Tuning a minibinder against a DUF86 domain-containing protein

The starting design is a helical, 69-residue minibinder that lays its third helix across the target, a DUF86 domain-containing protein from Actinomycetota. All structures and binding effects described here are computed predictions, and none has been measured.

Target sequence: MSRTDDLRLRDILESIDAVNRADALLRAHPQDAEVEQVALDAIHYRVFTIGEAVKGLSPDLRDAHHEVPWSDIARMRDLIGHHYYKLDPQIVRATIGDPIARLRAACAAILAERSEPEDETGFLLSDPVNAKRLLASIERLEAHGEPKPERSD

Starting binder: MSAEEFWNSPEGKEFQARILAFLRESGRFTPEEVEEVFESLKGELDIQIKWGESPEELEARVNRAMARQ

The binder's third helix runs from the target's H83 and K86, past M76 and T95, to a patch around P69, P99 and R102. Its second and fourth helices meet the target's I91, and the loop before the third helix reaches K86 and L87. Each variant is built on the running best and compared with it, and substitutions always refer to binder residues.

The first variant is F22→L/L41→R. F22 rests on the target's I91, and L41 sits against Y84, L87 and T95. Predicted affinity decreases, with no reliable bound arrangement emerging. Putting a charge into that largely nonpolar spot is a plausible cause, though the smaller side chain at 22 may contribute.

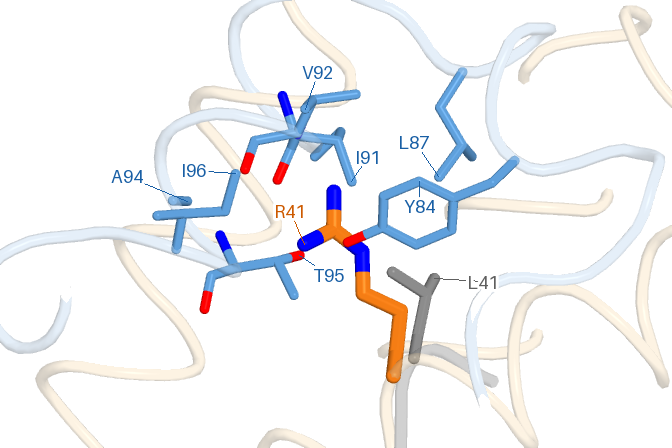
L41→R laid onto the earlier pose near Y84, L87 and T95, with the old side chain gray, the new one orange and target residues blue. Throughout, dashed lines are the polar contacts of just the one model drawn; the description keeps to bonds found in a majority of the models.

In E36→K/R61→W/M66→A, E36 only grazes the target's H83, R61 lies against A94 and hydrogen-bonds to its backbone, and M66 covers I91. The combination is predicted to diminish binding, and its placement on the target is uncertain. Tryptophan may be a poor stand-in for the flexible arginine, and alanine could leave I91 exposed.

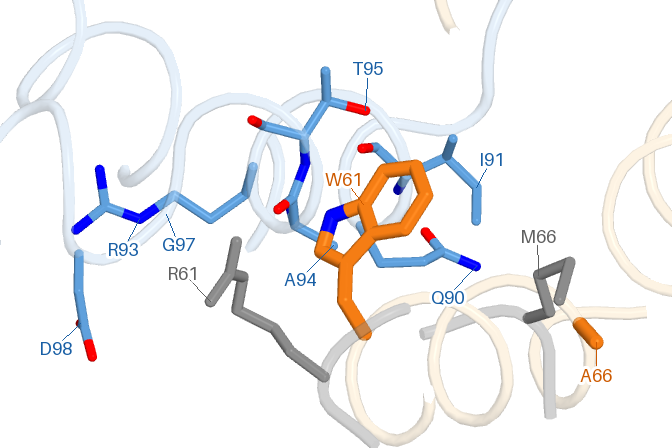
R61→W/M66→A laid onto the earlier pose near the target's I91 and A94.

E44→L replaces a glutamate lying against the target's M76 and T95. It is predicted to boost binding and becomes the running best. The leucine contacts M76, I80 and Y84, while the binder's V37 reaches Y84 and its R61 forms a salt bridge with D98. A carboxylate is costly to strip of water, so a hydrocarbon side chain probably suits these greasy neighbors better.

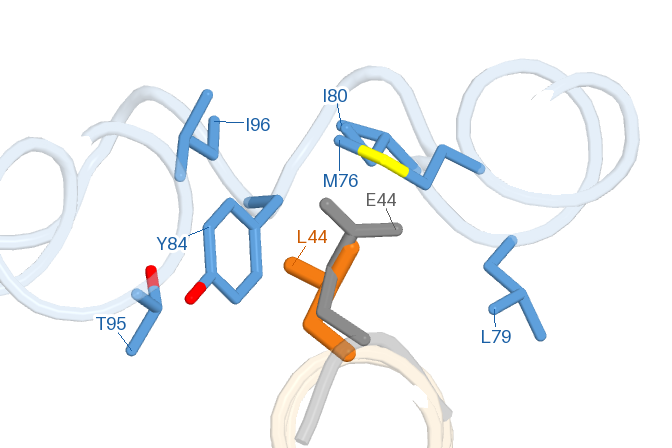
E44→L with the target's M76, I80, Y84 and T95.

Next is F29→Y/R68→H. F29 leans on the target's K86 and L87, and R68 just brushes Q90. Predicted affinity decreases. The tyrosine gains a hydrogen bond to the K86 backbone but gives up L87, and H68 makes no lasting contact. The binder's E36 also takes over from E33 in bonding to H83, so the new hydrogen bonds may not repay the lost packing.

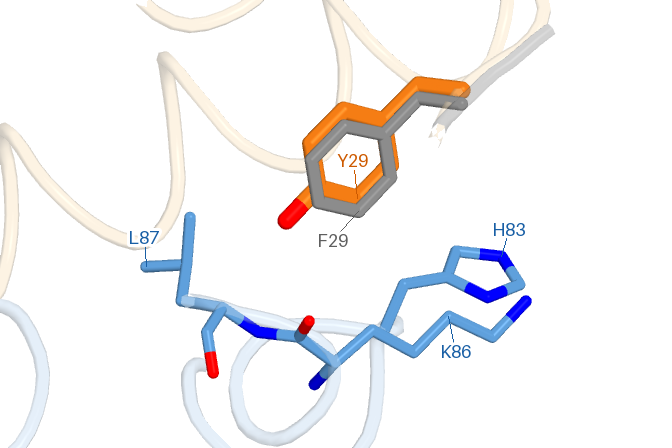
F29→Y beside the target's H83, K86 and L87.

W51→M swaps out a tryptophan that spreads over the target's V68, P69, I73, P99, R102 and L103, with a backbone hydrogen bond to R102. Predicted binding is essentially unchanged, and the running best keeps tryptophan. Methionine still reaches P69, I73, R102 and L103, suggesting that a flexible nonpolar chain covers enough of this patch.

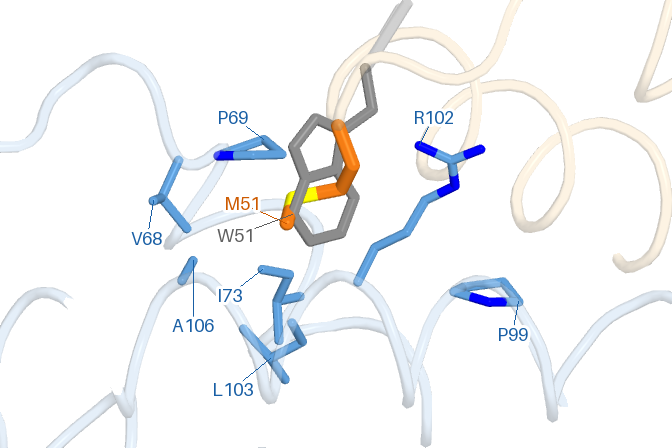
W51→M among the target's P69, I73, P99, R102 and L103.

In E33→Q/K50→L/Q69→N, E33 hydrogen-bonds to the target's H83 and forms a salt bridge with K86. K50 skims D72, and Q69 skims D88 and Q90. Predicted affinity holds about level, so the variant is not adopted. Q33 keeps the H83 bond without the salt bridge, L50 settles on P69 and D72, and N69 stays peripheral. The gain and loss may cancel.

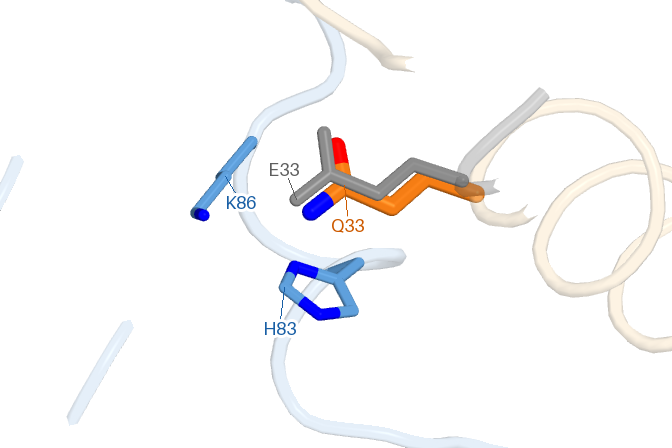
E33→Q next to the target's H83 and K86.

F22→H/R68→A changes the ring resting on the target's I91 and the arginine at the fringe of Q90. Predicted affinity increases, and both substitutions are carried forward. H22 still lies on I91, A68 remains marginal, and the binder's L44 picks up L79. These contacts hardly explain the gain, although a polar ring may suit a site close to the target's D88.

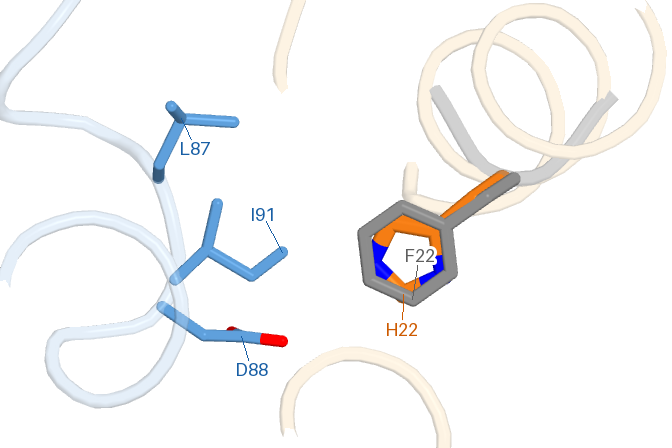
F22→H near the target's L87, D88 and I91.

With L41→H/D46→S, the leucine being replaced now rests on the target's T95, while D46 has no regular partner. The pair is predicted to boost binding and joins the running best. H41 nestles against L87, D88 and I91 and hydrogen-bonds to the D88 backbone, while S46 stays clear of the target. The binder's R28 trades a salt bridge with D88 for a bond to the Y85 backbone. Histidine probably helps by combining packing with hydrogen bonding, though its effect is not separated from the serine's.

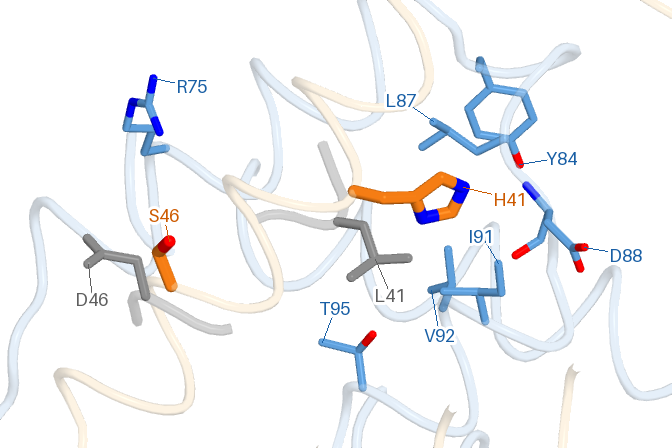
L41→H/D46→S with the target's L87, D88, I91 and T95.

The following variant is F29→L/E53→I. F29 touches the target's K86. E53 touches P99 and hydrogen-bonds to the backbone of D98, close to that residue's like charge. Predicted affinity decreases. L29 keeps K86, but I53 scarcely reaches D98, and the binder's R28 and R61 lose bonds to the Y85 and A94 backbones. Those losses may outweigh any relief from repulsion.

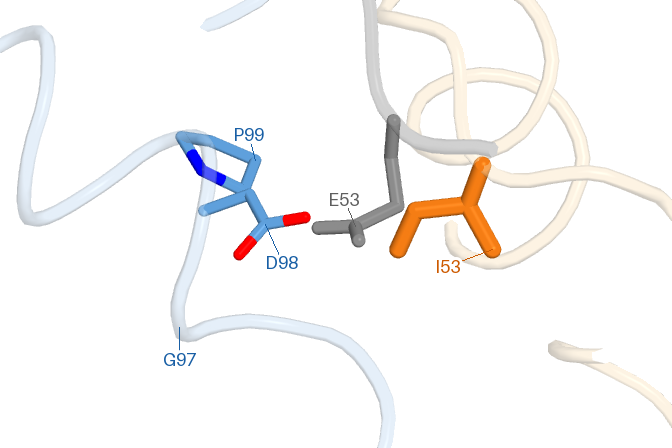
E53→I beside the target's D98 and P99.

F29→L/W51→M/R61→K alters the phenylalanine on the target's K86, the tryptophan in the P69 patch, and the arginine bonded to the backbones of A94 and T95. Predicted affinity falls sharply. K61 forms a salt bridge with D98 in place of those bonds, M51 stays in the patch, and L29 drifts off the target. The binder's H22 and R28 also lose hydrogen bonds to D88 and Y85, suggesting a looser grip on that loop.

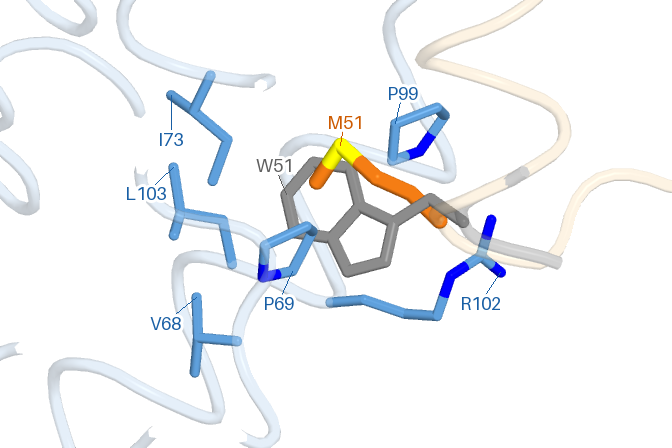
W51→M with the target's P69, P99, R102 and L103.

F29→L/Q48→N shrinks the side chains that lie against the target's K86 and T95, respectively. This is predicted to diminish binding severely. No dependable bound structure results, so there are no contacts to explain why.

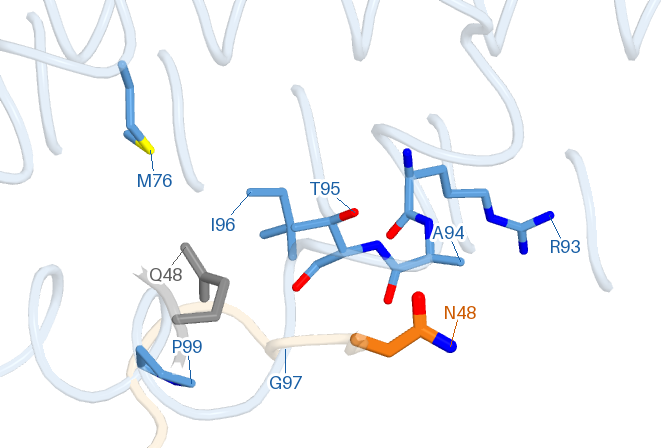
Q48→N laid onto the earlier pose near the target's T95 and P99.

F29→L/Q48→N/W51→M makes the same changes at the K86 and T95 contacts and also replaces the tryptophan in the target's P69 patch. Predicted affinity increases, giving a new running best. L29 holds K86, N48 hydrogen-bonds to the T95 backbone, and M51 lies on P69, P99 and R102. Only the methionine distinguishes this from the previous variant, yet it was neutral alone in an earlier design. Perhaps the slimmer side chain lets the short asparagine approach the target's backbone.

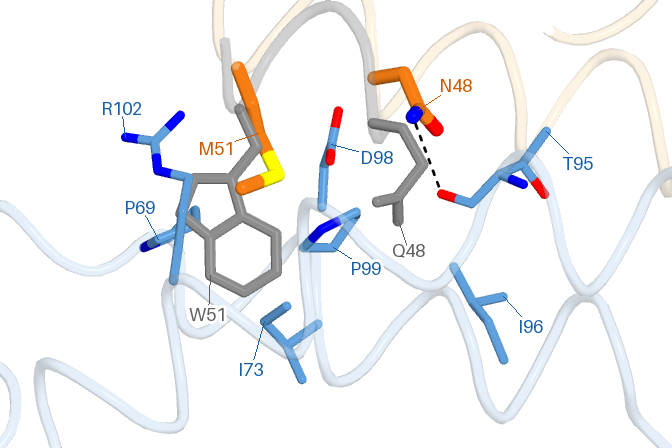
Q48→N/W51→M with the target's P69, T95, P99 and R102.

In L20→K/K50→R/E53→I, L20 is away from the interface, K50 forms a salt bridge with the target's D72, and E53 sits near the similarly charged D98. The set is predicted to boost binding and is kept. R50 retains the salt bridge, I53 now rests against D98, and K20 makes no stable contact. Removing repulsion may pay here because isoleucine also finds packing, which it largely lacked in the earlier E53→I variant.

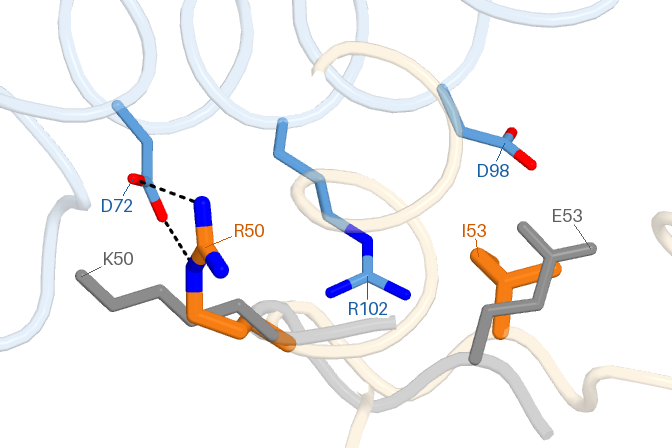
K50→R/E53→I beside the target's D72 and D98.

H41→A/R50→V/M51→F replaces the histidine on the target's L87, D88 and I91, the arginine paired with D72, and the methionine on P69, P99 and R102. Predicted affinity drops steeply, and the binder shifts position. A41 hardly reaches the target, and V50 touches P69 with no salt bridge. F51 adds I73 and L103, but that coverage apparently cannot offset the losses at 41 and 50.

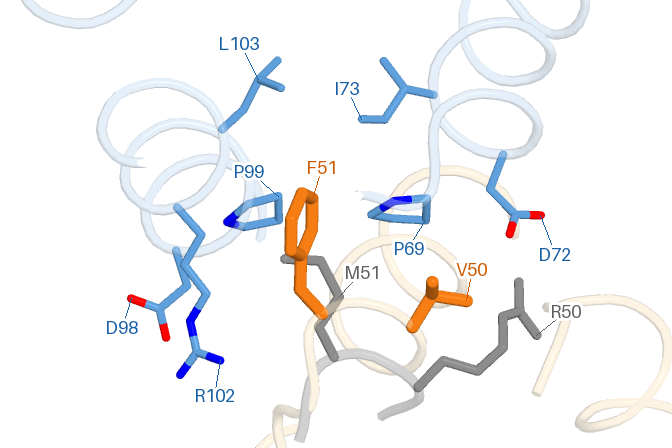
R50→V/M51→F with the target's P69, D72, I73 and L103.

H22→E/R28→D puts acids where H22 hydrogen-bonds to the target's D88 and R28 bonds to the backbones of Y85 and K86. The predicted result is much weaker binding. Neither new residue keeps a stable contact. Carboxylates cannot donate hydrogen bonds as the old side chains could, and D88 probably repels them.

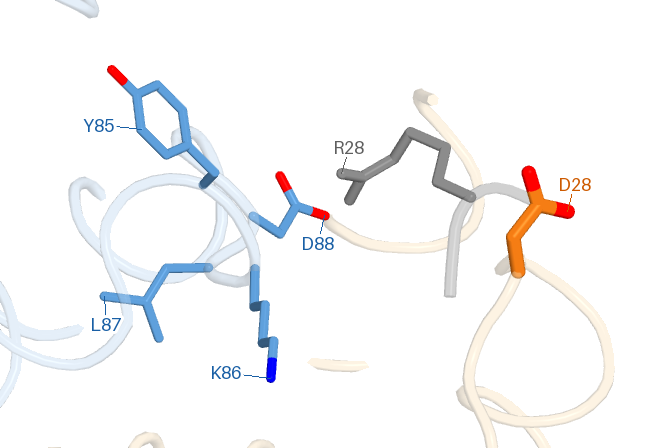
R28→D near the target's Y85, K86 and D88.

L29→F/R50→K restores the original residues at the contacts with the target's K86 and D72. It is predicted to diminish binding greatly. K50 still pairs with D72, but F29 leaves K86 and only grazes D88, while the binder's H22 and R28 lose their bonds to D88 and Y85. Both restored residues served in earlier running bests, so the ring may simply fit poorly in the remodeled interface.

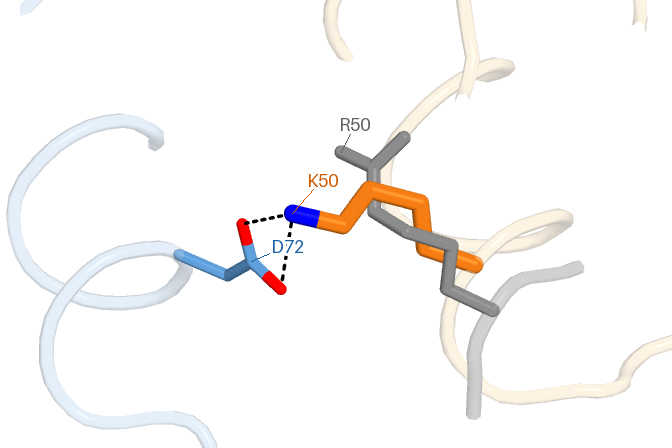
R50→K next to the target's D72.

L29→E/S40→K changes the leucine on the target's K86 and the serine bonded to the L79 backbone. Predicted affinity decreases. E29 makes only glancing contact with K86 despite their opposite charges, and K40 spreads over L79, H83 and L87 without the hydrogen bond. A short polar side chain may fit this close approach better.

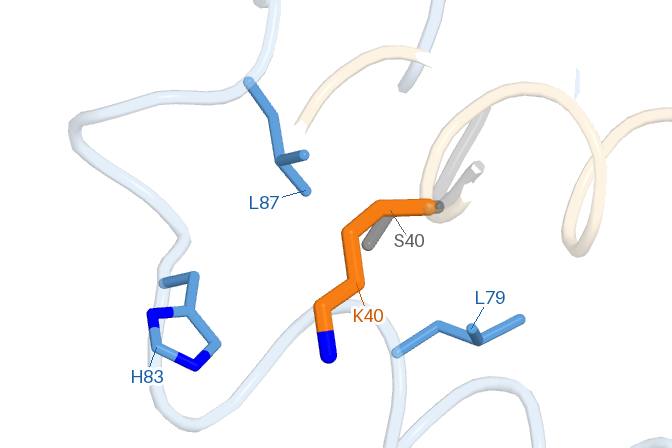
S40→K among the target's L79, H83 and L87.

The best design overall is the one produced by L20→K/K50→R/E53→I. It also carries F22→H, F29→L, L41→H, E44→L, D46→S, Q48→N, W51→M and R68→A. It is predicted to bind far better than the start, with a confidently modeled interface.

Final binder: MSAEEFWNSPEGKEFQARIKAHLRESGRLTPEEVEEVFESHKGLLSINIRMGISPEELEARVNRAMAAQ

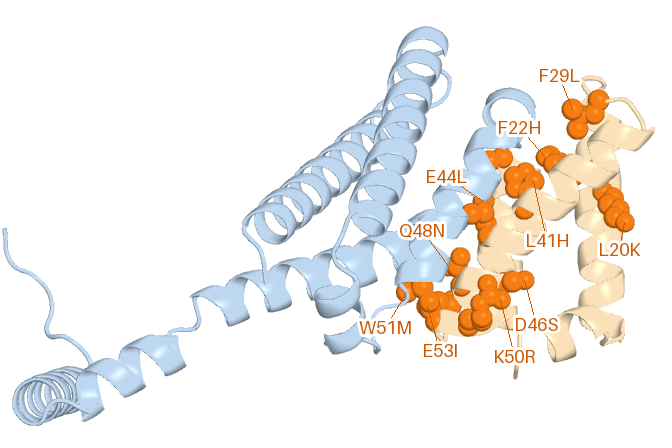
The final complex, with the target pale blue, the binder pale orange and side chains that differ from the start as orange spheres.

The predictions favor a nonpolar center on the binder's third helix, with L44 against the target's M76, L79 and I80, supported by V37, L45 and I47. Around the target's Y85 to D88 stretch they favor side chains able to donate hydrogen bonds, namely H22, R28 and H41, with L29 on K86. The binder's short, polar S40 and N48 bond to the backbones of L79 and T95. Toward the helix end, the predictions favor flexible M51 over the target's prolines, R50 paired with D72, and I53 and R61 beside D98.

The predictions argue against acids at binder positions 22 and 28, a charged or tiny residue at 41, and a buried charge at 44. Most of this evidence comes from combined substitutions, and the preferences at 29, 48, 51 and 53 depend on the rest of the binder, so those positions are best evaluated together.